Client: The target is a conserved protein of the DIM6/NTAB family from Terriglobus.

Target sequence: MTRDNAESVESAELRRSFVSAMRHLIATITIITSGDAGGRVGMVATAVMSVSADPPSLAVGVNREAGVWQAMQDTGRFSVNLLATRHTSLVHPFSGQLQGEERFRLGEWHTHATQTPYLADAVVTLFCRVDGALDYGTHTLFVGAVDDVRLSAEANEPLLWRNGSFANAVPLV

Starting minibinder: SKKEEIEKEIEEILKENNLDTKDAIELFKDLVFNGKDEKQMYFFFKQQGLDEDAEKLKELQKLAKQ

The two are predicted to dock like this:
Amino acid sequence: MTRDNAESVESAELRRSFVSAMRHLIATITIITSGDAGGRVGMVATAVMSVSADPPSLAVGVNREAGVWQAMQDTGRFSVNLLATRHTSLVHPFSGQLQGEERFRLGEWHTHATQTPYLADAVVTLFCRVDGALDYGTHTLFVGAVDDVRLSAEANEPLLWRNGSFANAVPLV
Amino acid sequence: SKKEEIEKEIEEILKENNLDTKDAIELFKDLVFNGKDEKQMYFFFKQQGLDEDAEKLKELQKLAKQ
Repeated sequence: MTRDNAESVESAELRRSFVSAMRHLIATITIITSGDAGGRVGMVATAVMSVSADPPSLAVGVNREAGVWQAMQDTGRFSVNLLATRHTSLVHPFSGQLQGEERFRLGEWHTHATQTPYLADAVVTLFCRVDGALDYGTHTLFVGAVDDVRLSAEANEPLLWRNGSFANAVPLV
Repeated sequence: SKKEEIEKEIEEILKENNLDTKDAIELFKDLVFNGKDEKQMYFFFKQQGLDEDAEKLKELQKLAKQ
């Protein structure tokens, strides 16, 4: 094996180890939505993080070739819908089982004043203006300035993605 | 059968990536056999860290639709 092949093998091993490690970073499953009433887009995402409360802000990583990416660039707006355990049936459609408006026939989707769709019974919906973007690799890290929030009045049972399984959160005793 | 062969290949990919849980197997099989949004499925596969396997999964999807 040449030195170049050895480095390629080592890079592949690092990628596998990285992927395996990141599966231990437990994530709330979200649906990122954008577009308007004429062309709603949405996709499942787990790469969402809080940035600051002052100003209220979050970041989300989006593949630059995704339809949601284009809608966020075109409209400057998006919504982050945190799923509850009752929403597991939305994961397949929004991961690509369905396309276009078909996927919005599942779940109760409303239109916000910003024209973005939102899930009426999400745990939380955060309504964002795109306020920054950083390209890295195949993704853009979008900074969202949060200018409206909907909180569920119900008990919050977040839907988690934990090492390839749907999960909920149980408080420690 | 062709379906059983495709299912076996999906499960082997997931097993090799330590992602062969019941939920993941059901999701990936559904996307391969019933998925309508090929572009979003491809990005979902890559989002799960299956960059090197994404082309093979895409090929299995094409086979499933023949």

Consultant: All the structures and binding outcomes here are computed predictions, not measurements.

Client: Is the K46M candidate a stronger binder than the starting sequence?

Consultant: No, it is predicted to be equivalent, so the start remains the parent sequence. Neither lysine nor methionine at this spot in the binder's third helix keeps contact with the target. Binder A24 loses its backbone hydrogen bond to target G164, at no evident cost.

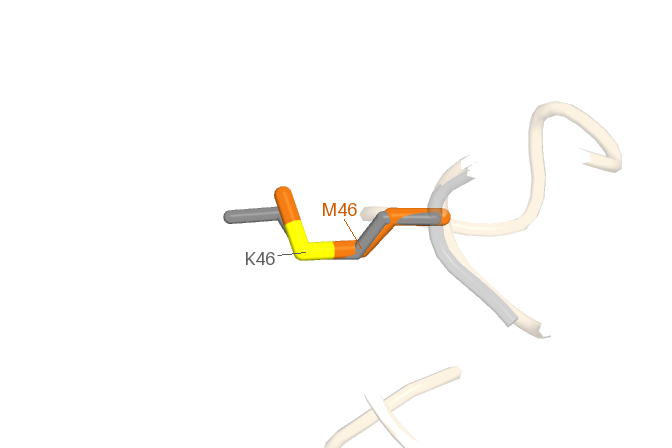
K46M, with the old side chain gray and the new one orange; target residues, blue in these close-ups, are too distant to appear. Here and below, any dashes link polar atoms that lie close in one sampled model; the discussion ignores those that don't recur across predictions.

Client: Claim: L31S makes a better binder than the parent sequence. Agree or disagree?

Consultant: Disagree; predicted binding is far worse, and no reliable binding arrangement emerges. Binder L31, in the second helix, lies against target S95, G96 and Q97. Serine is probably too small and polar to cover that stretch.

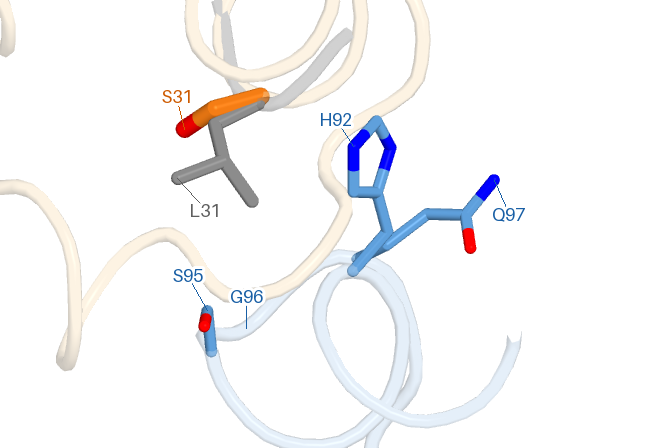
L31S, overlaid on the parent's pose, with target H92, S95, G96 and Q97.

Client: Should M41I go into the affinity-maturation round?

Consultant: Yes; it is predicted to boost binding, and this candidate becomes the parent sequence. Both side chains rest on target G96 from the binder's third helix. The stiffer isoleucine may fit more snugly against the exposed glycine backbone, though the contacts show no difference.

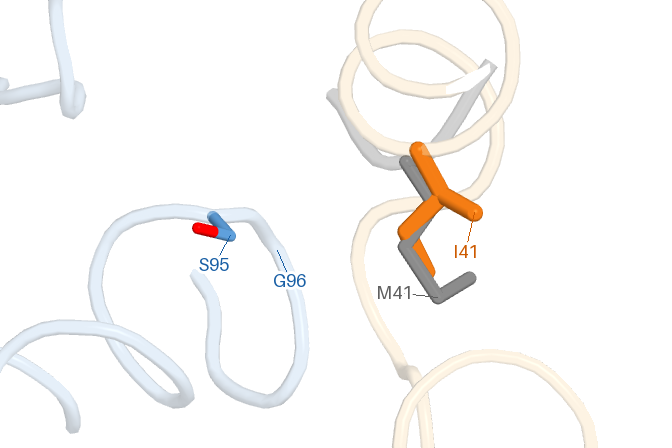
M41I with target S95 and G96.

Client: Does I25L leave the binder's affinity intact?

Consultant: No, predicted affinity drops. Neither residue at this second-helix position holds on to the target, so the effect is probably indirect. Binder A24 gains contact with target W161, but binder Q48 loses its backbone hydrogen bond to target R23, and binder E52 its salt bridge to target R16.

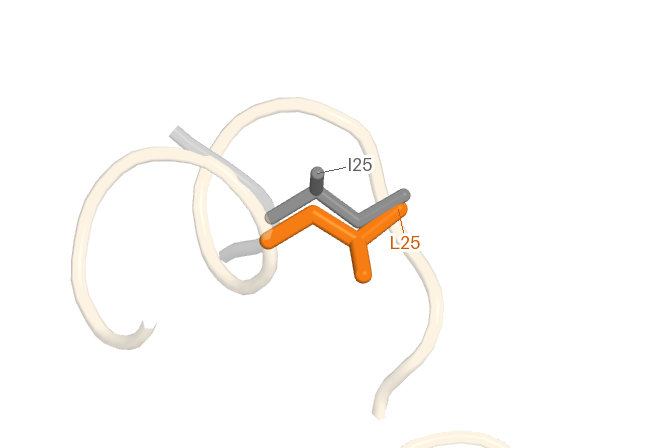
I25L, with no target residue near enough to draw.

Client: If D30P, Q40R and E52P were made together, would binding suffer?

Consultant: Yes, predicted binding would suffer badly, with no dependable placement on the target. In the parent, binder D30 hydrogen-bonds to target H92, binder Q40 to target R103 and the F94 backbone, and binder E52 pairs with target R16. Prolines could disrupt the second and fourth helices, and the new arginine could repel target R103, but the blame cannot be divided.

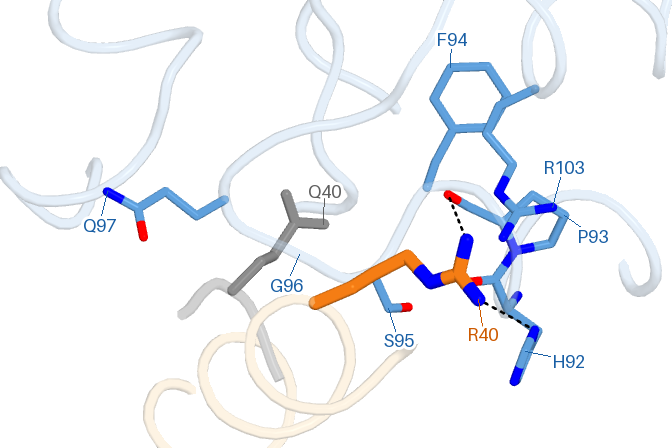
Q40R with target H92, F94, S95, G96 and R103.

Client: True or false: Q40F makes the binder weaker.

Consultant: True, it is weaker in the model. The ring, on the binder's third helix, touches target M43, A66 and S95 but cannot reproduce glutamine's hydrogen bonds to target F94 and R103. Binder Q48 also loses its hydrogen bond to target W161. The new packing apparently fails to compensate.

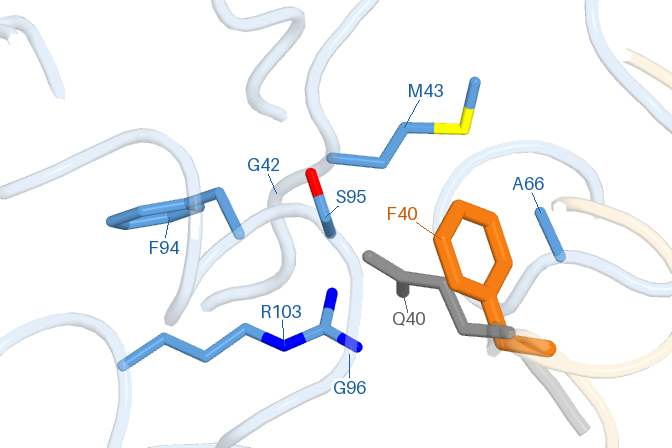
Q40F with target M43, A66, F94, S95 and R103.

Client: Is the L27D candidate a stronger binder than the parent sequence?

Consultant: No, it is predicted to be much weaker, and its position on the target becomes uncertain. Binder L27, in the second helix, leans on target H92. Aspartate offers less nonpolar surface, and burying its charge there is probably costly.

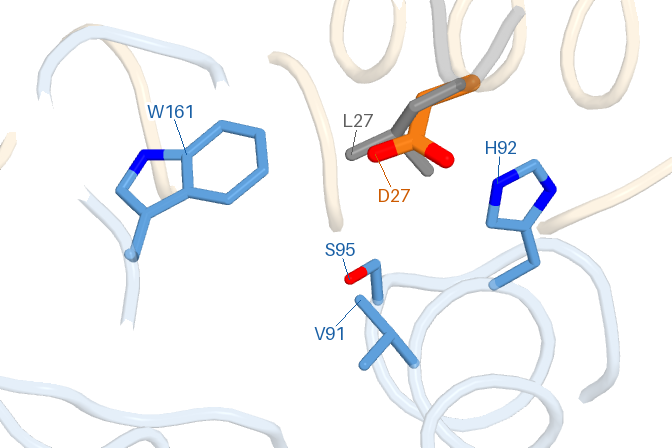
L27D, overlaid on the parent's pose, with target V91, H92, S95 and W161.

Client: Claim: A24K improves on the parent sequence. Agree or disagree?

Consultant: Disagree; it is expected to bind far worse, without a convincing docked structure. Binder A24, early in the second helix, nestles against target G164, and their backbones share a hydrogen bond. So close an approach likely leaves no room for lysine.

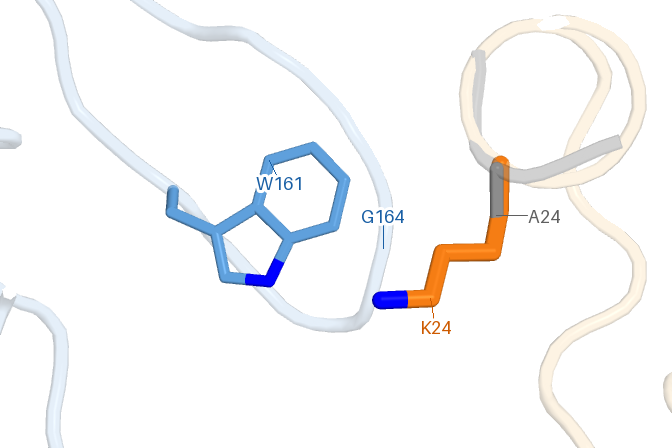
A24K, overlaid on the parent's pose, with target W161 and G164.

Client: Should D30E, Q40P and Q48L go into affinity maturation together?

Consultant: No; they seem to undermine predicted binding severely, and no trustworthy complex forms. The original binder residues all make hydrogen bonds: D30 to target H92, Q40 to target F94 and R103, and Q48 to target W161 and R23. Glutamate lengthens the reach, proline may distort the third helix, and leucine's side chain cannot hydrogen-bond. Any of these could contribute.

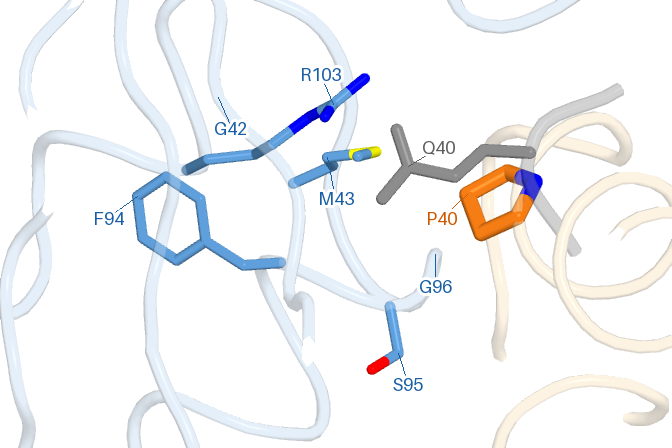
Q40P with target M43, F94, S95, G96 and R103.

Client: Does K2M leave affinity intact?

Consultant: Yes, computed affinity is about the same, and the parent stays. Neither residue at the start of the binder's first helix engages the target. Binder D30 stops touching target Q97, with no apparent penalty.

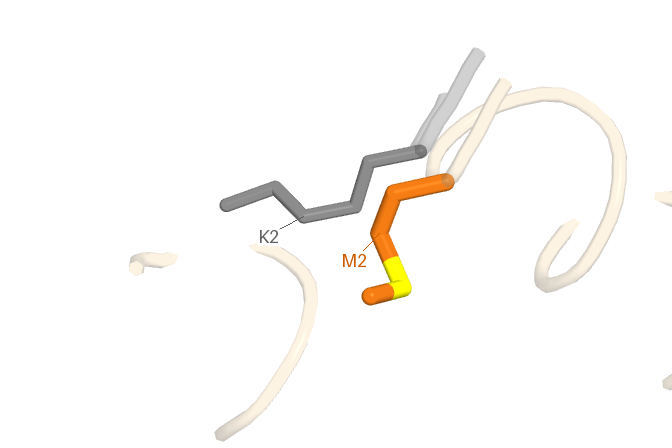
K2M, with no target residue close enough to show.

Client: If D23E were made, would binding suffer?

Consultant: Yes, a great deal, according to the prediction. Binder D23, in the second helix, touches target S165 and F166 and hydrogen-bonds to the F166 backbone. Glutamate keeps the touch but loses the bond, and the backbone bond between binder A24 and target G164 goes too. The charge is unchanged, so the extra length is the likely problem.

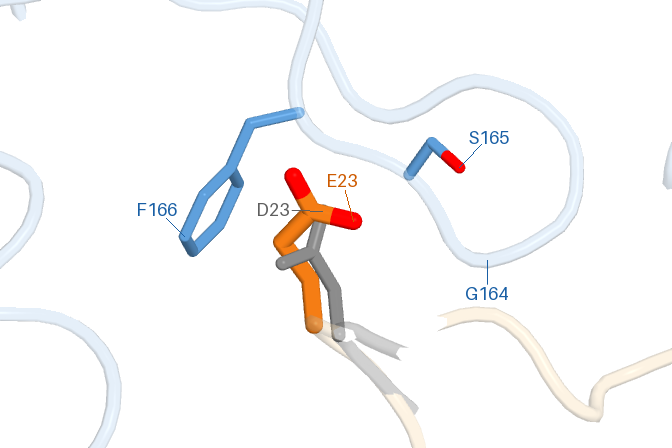
D23E with target G164, S165 and F166.

Client: True or false: L50Y weakens binding.

Consultant: True, predicted binding becomes much weaker. Binder L50, in the fourth helix, only grazes target R23, whereas tyrosine hydrogen-bonds to it. However, binder Q48 loses its bonds to target R23 and W161, and binder A24 no longer nestles against target G164. The bulky ring may gain its bond by displacing neighbors.

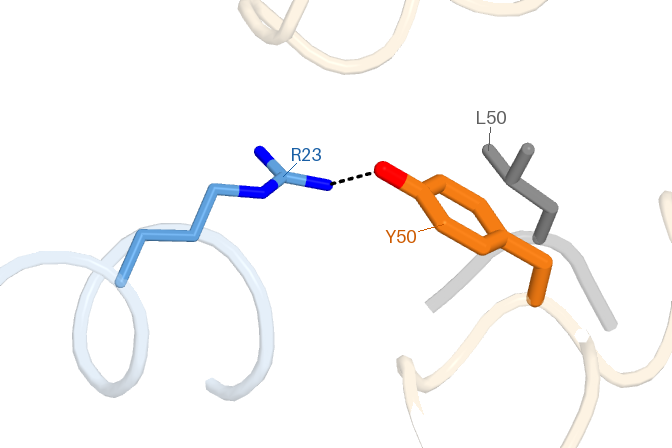
L50Y with target R23.

Client: Is the candidate with A24S, F33L and F43V a stronger binder than the parent sequence?

Consultant: Yes, it is predicted to be stronger, and it becomes the parent, retaining M41I. Binder S24 hydrogen-bonds to the target G164 backbone, replacing alanine's packing and backbone bond while staying small. Binder V43, in the third helix, keeps phenylalanine's contacts with target N63 and E65 and adds A66. Binder position 33 has no lasting target contact either way.

No single change can take the credit. The gain also comes despite binder Q40 losing its hydrogen bonds to target F94 and R103, so those appear dispensable here.

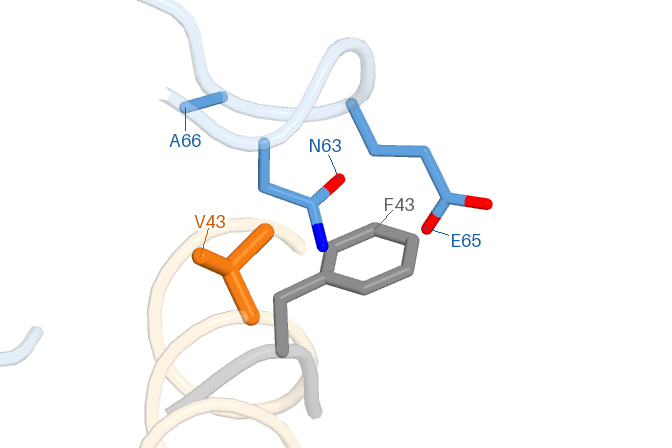
F43V with target N63, E65 and A66.

Client: Claim: L27I makes a better binder than this parent sequence. Agree or disagree?

Consultant: Disagree; it binds worse in the model. Isoleucine keeps leucine's contact with target H92 and adds target W161 and F166, so the contacts do not explain the decline. Together with L27D, it suggests that leucine's shape matters as well as its nonpolar character.

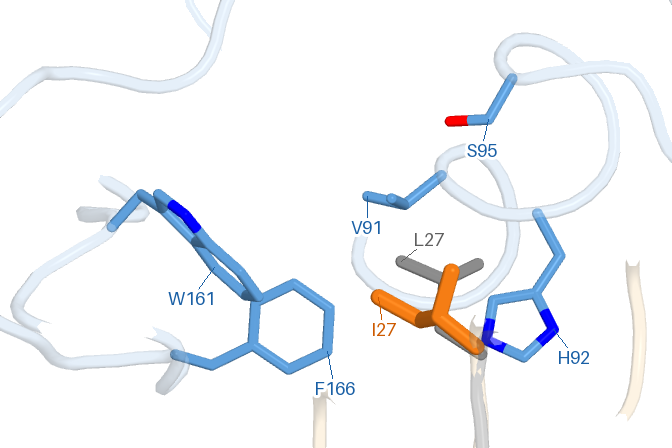
L27I with target V91, H92, S95, W161 and F166.

Client: Should K58L go into the affinity-maturation round?

Consultant: Yes; it seems to raise predicted affinity, and it joins the parent sequence. Neither residue at this fourth-helix position has a persistent target contact. Leucine might stabilize the binder's own fold, but the interface offers no explanation.

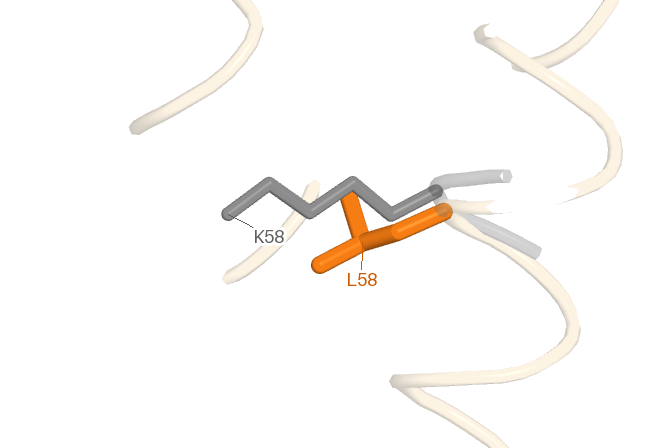
K58L, with no target residue within drawing range.

Client: Do N18D, L19N and L27I together leave affinity intact?

Consultant: No, predicted affinity falls sharply. In the loop after the binder's first helix, N18 only brushes target R23 and N163, while L19 rests on R23. The new D18 backbone and N19 both hydrogen-bond to that arginine, and binder I27 again reaches target W161 and F166. Meanwhile, binder Q47 loses a hydrogen bond the parent makes to the target V44 backbone.

L27I was already unfavorable alone, and the loop changes may add to the harm. Extra polar contacts do not rescue this candidate.

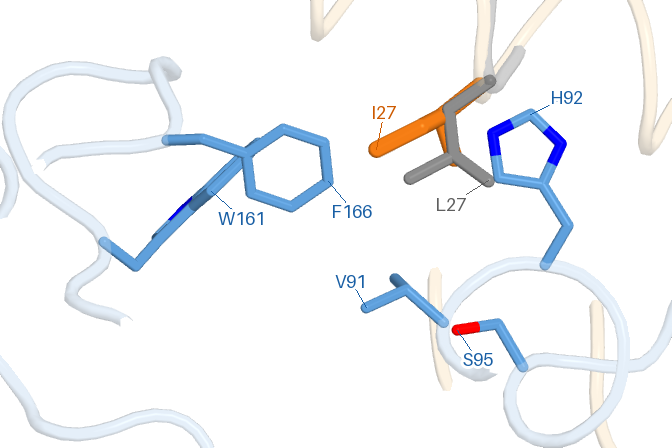
L27I in the combined candidate, with target V91, H92, S95, W161 and F166.

Client: If L19I were made, would binding suffer?

Consultant: Yes, modelled binding would suffer heavily. Leucine lies against target R23, but isoleucine scarcely reaches it. Binder Q40 regains its bonds to target F94 and R103, and binder D51 pairs with target R15. Yet binder Q40, V43 and Q47 lose their holds on target M43, A66 and V44, respectively. Leucine's shape may help seat the whole binder, which would also fit the result with L19N.

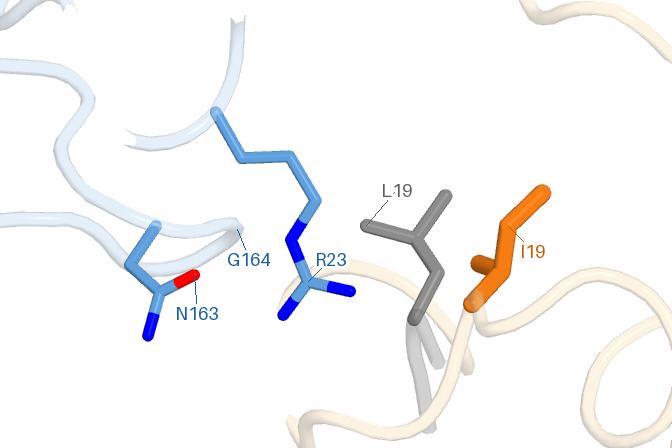
L19I with target R23, N163 and G164.

Client: True or false: F44N makes the binder weaker.

Consultant: True, it is predicted to be far weaker. Binder F44, in the third helix, covers target S95. Asparagine still touches that serine and hydrogen-bonds to its backbone. Binder D30 gains a bond to target Q97, and binder Q47 trades target V44 for H139. These polar contacts probably cannot replace the ring's broad nonpolar surface.

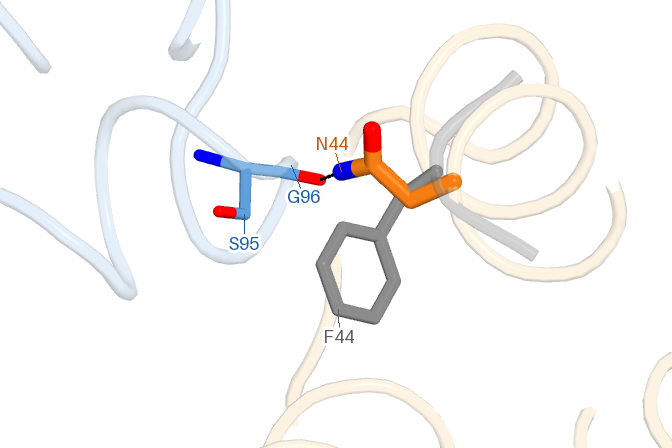
F44N with target S95 and G96.

Client: Is the Q47I candidate a stronger binder than the parent sequence?

Consultant: No, it is computed to be weaker. Binder Q47, in the third helix, hydrogen-bonds to the target V44 backbone, whereas isoleucine cannot and only skims target M43. Binder Q40 also loses contact with target M43, and binder Q48 its bond to target W161. An exposed backbone group likely prefers a polar partner.

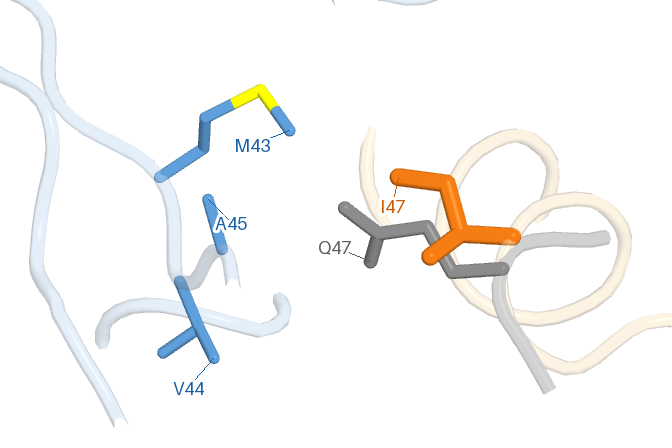
Q47I with target M43, V44 and A45.

Client: Which design is best overall?

Consultant: The one carrying M41I, A24S, F33L, F43V and K58L, which is predicted to bind far better than the start, with a confidently modelled interface.

Final sequence: SKKEEIEKEIEEILKENNLDTKDSIELFKDLVLNGKDEKQIYVFFKQQGLDEDAEKLLELQKLAKQ

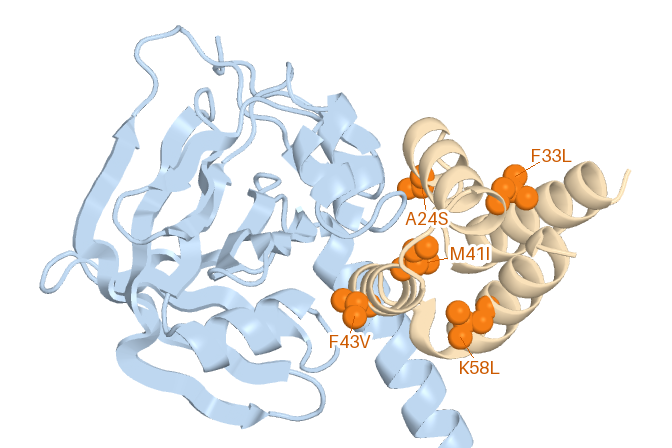
The final complex, with the target pale blue, the binder pale orange and the side chains that differ from the start as orange spheres.

Client: What does this target want from a binder?

Consultant: The predictions favor nonpolar cover over target H92 and S95 through Q97, supplied by binder L27, L31, I41 and F44, plus binder L19 against target R23. Shape matters, since even isoleucine is a poor substitute at 19 and 27.

Near target G164 through F166, they favor short side chains: aspartate at binder position 23, and serine or alanine at 24. Glutamine is preferred at binder position 47, facing the target V44 backbone, and over phenylalanine at 40. Valine at binder position 43 fits beside target N63, E65 and A66, though it was never assessed alone.

The best model also keeps binder D30 on target H92, binder Q48 on target W161, and salt bridges from binder K36, D37 and E52 to target E102, R103 and R15/R16, respectively. Their individual worth is untested.

The predictions argue against polar replacements in the nonpolar patch, extra bulk at binder positions 23, 24 and 50, and probably prolines within helices. They also caution against judging a change by added contacts, which often accompany weaker modelled binding, or dismissing positions such as binder 25 and 58, which seem to matter without touching the target.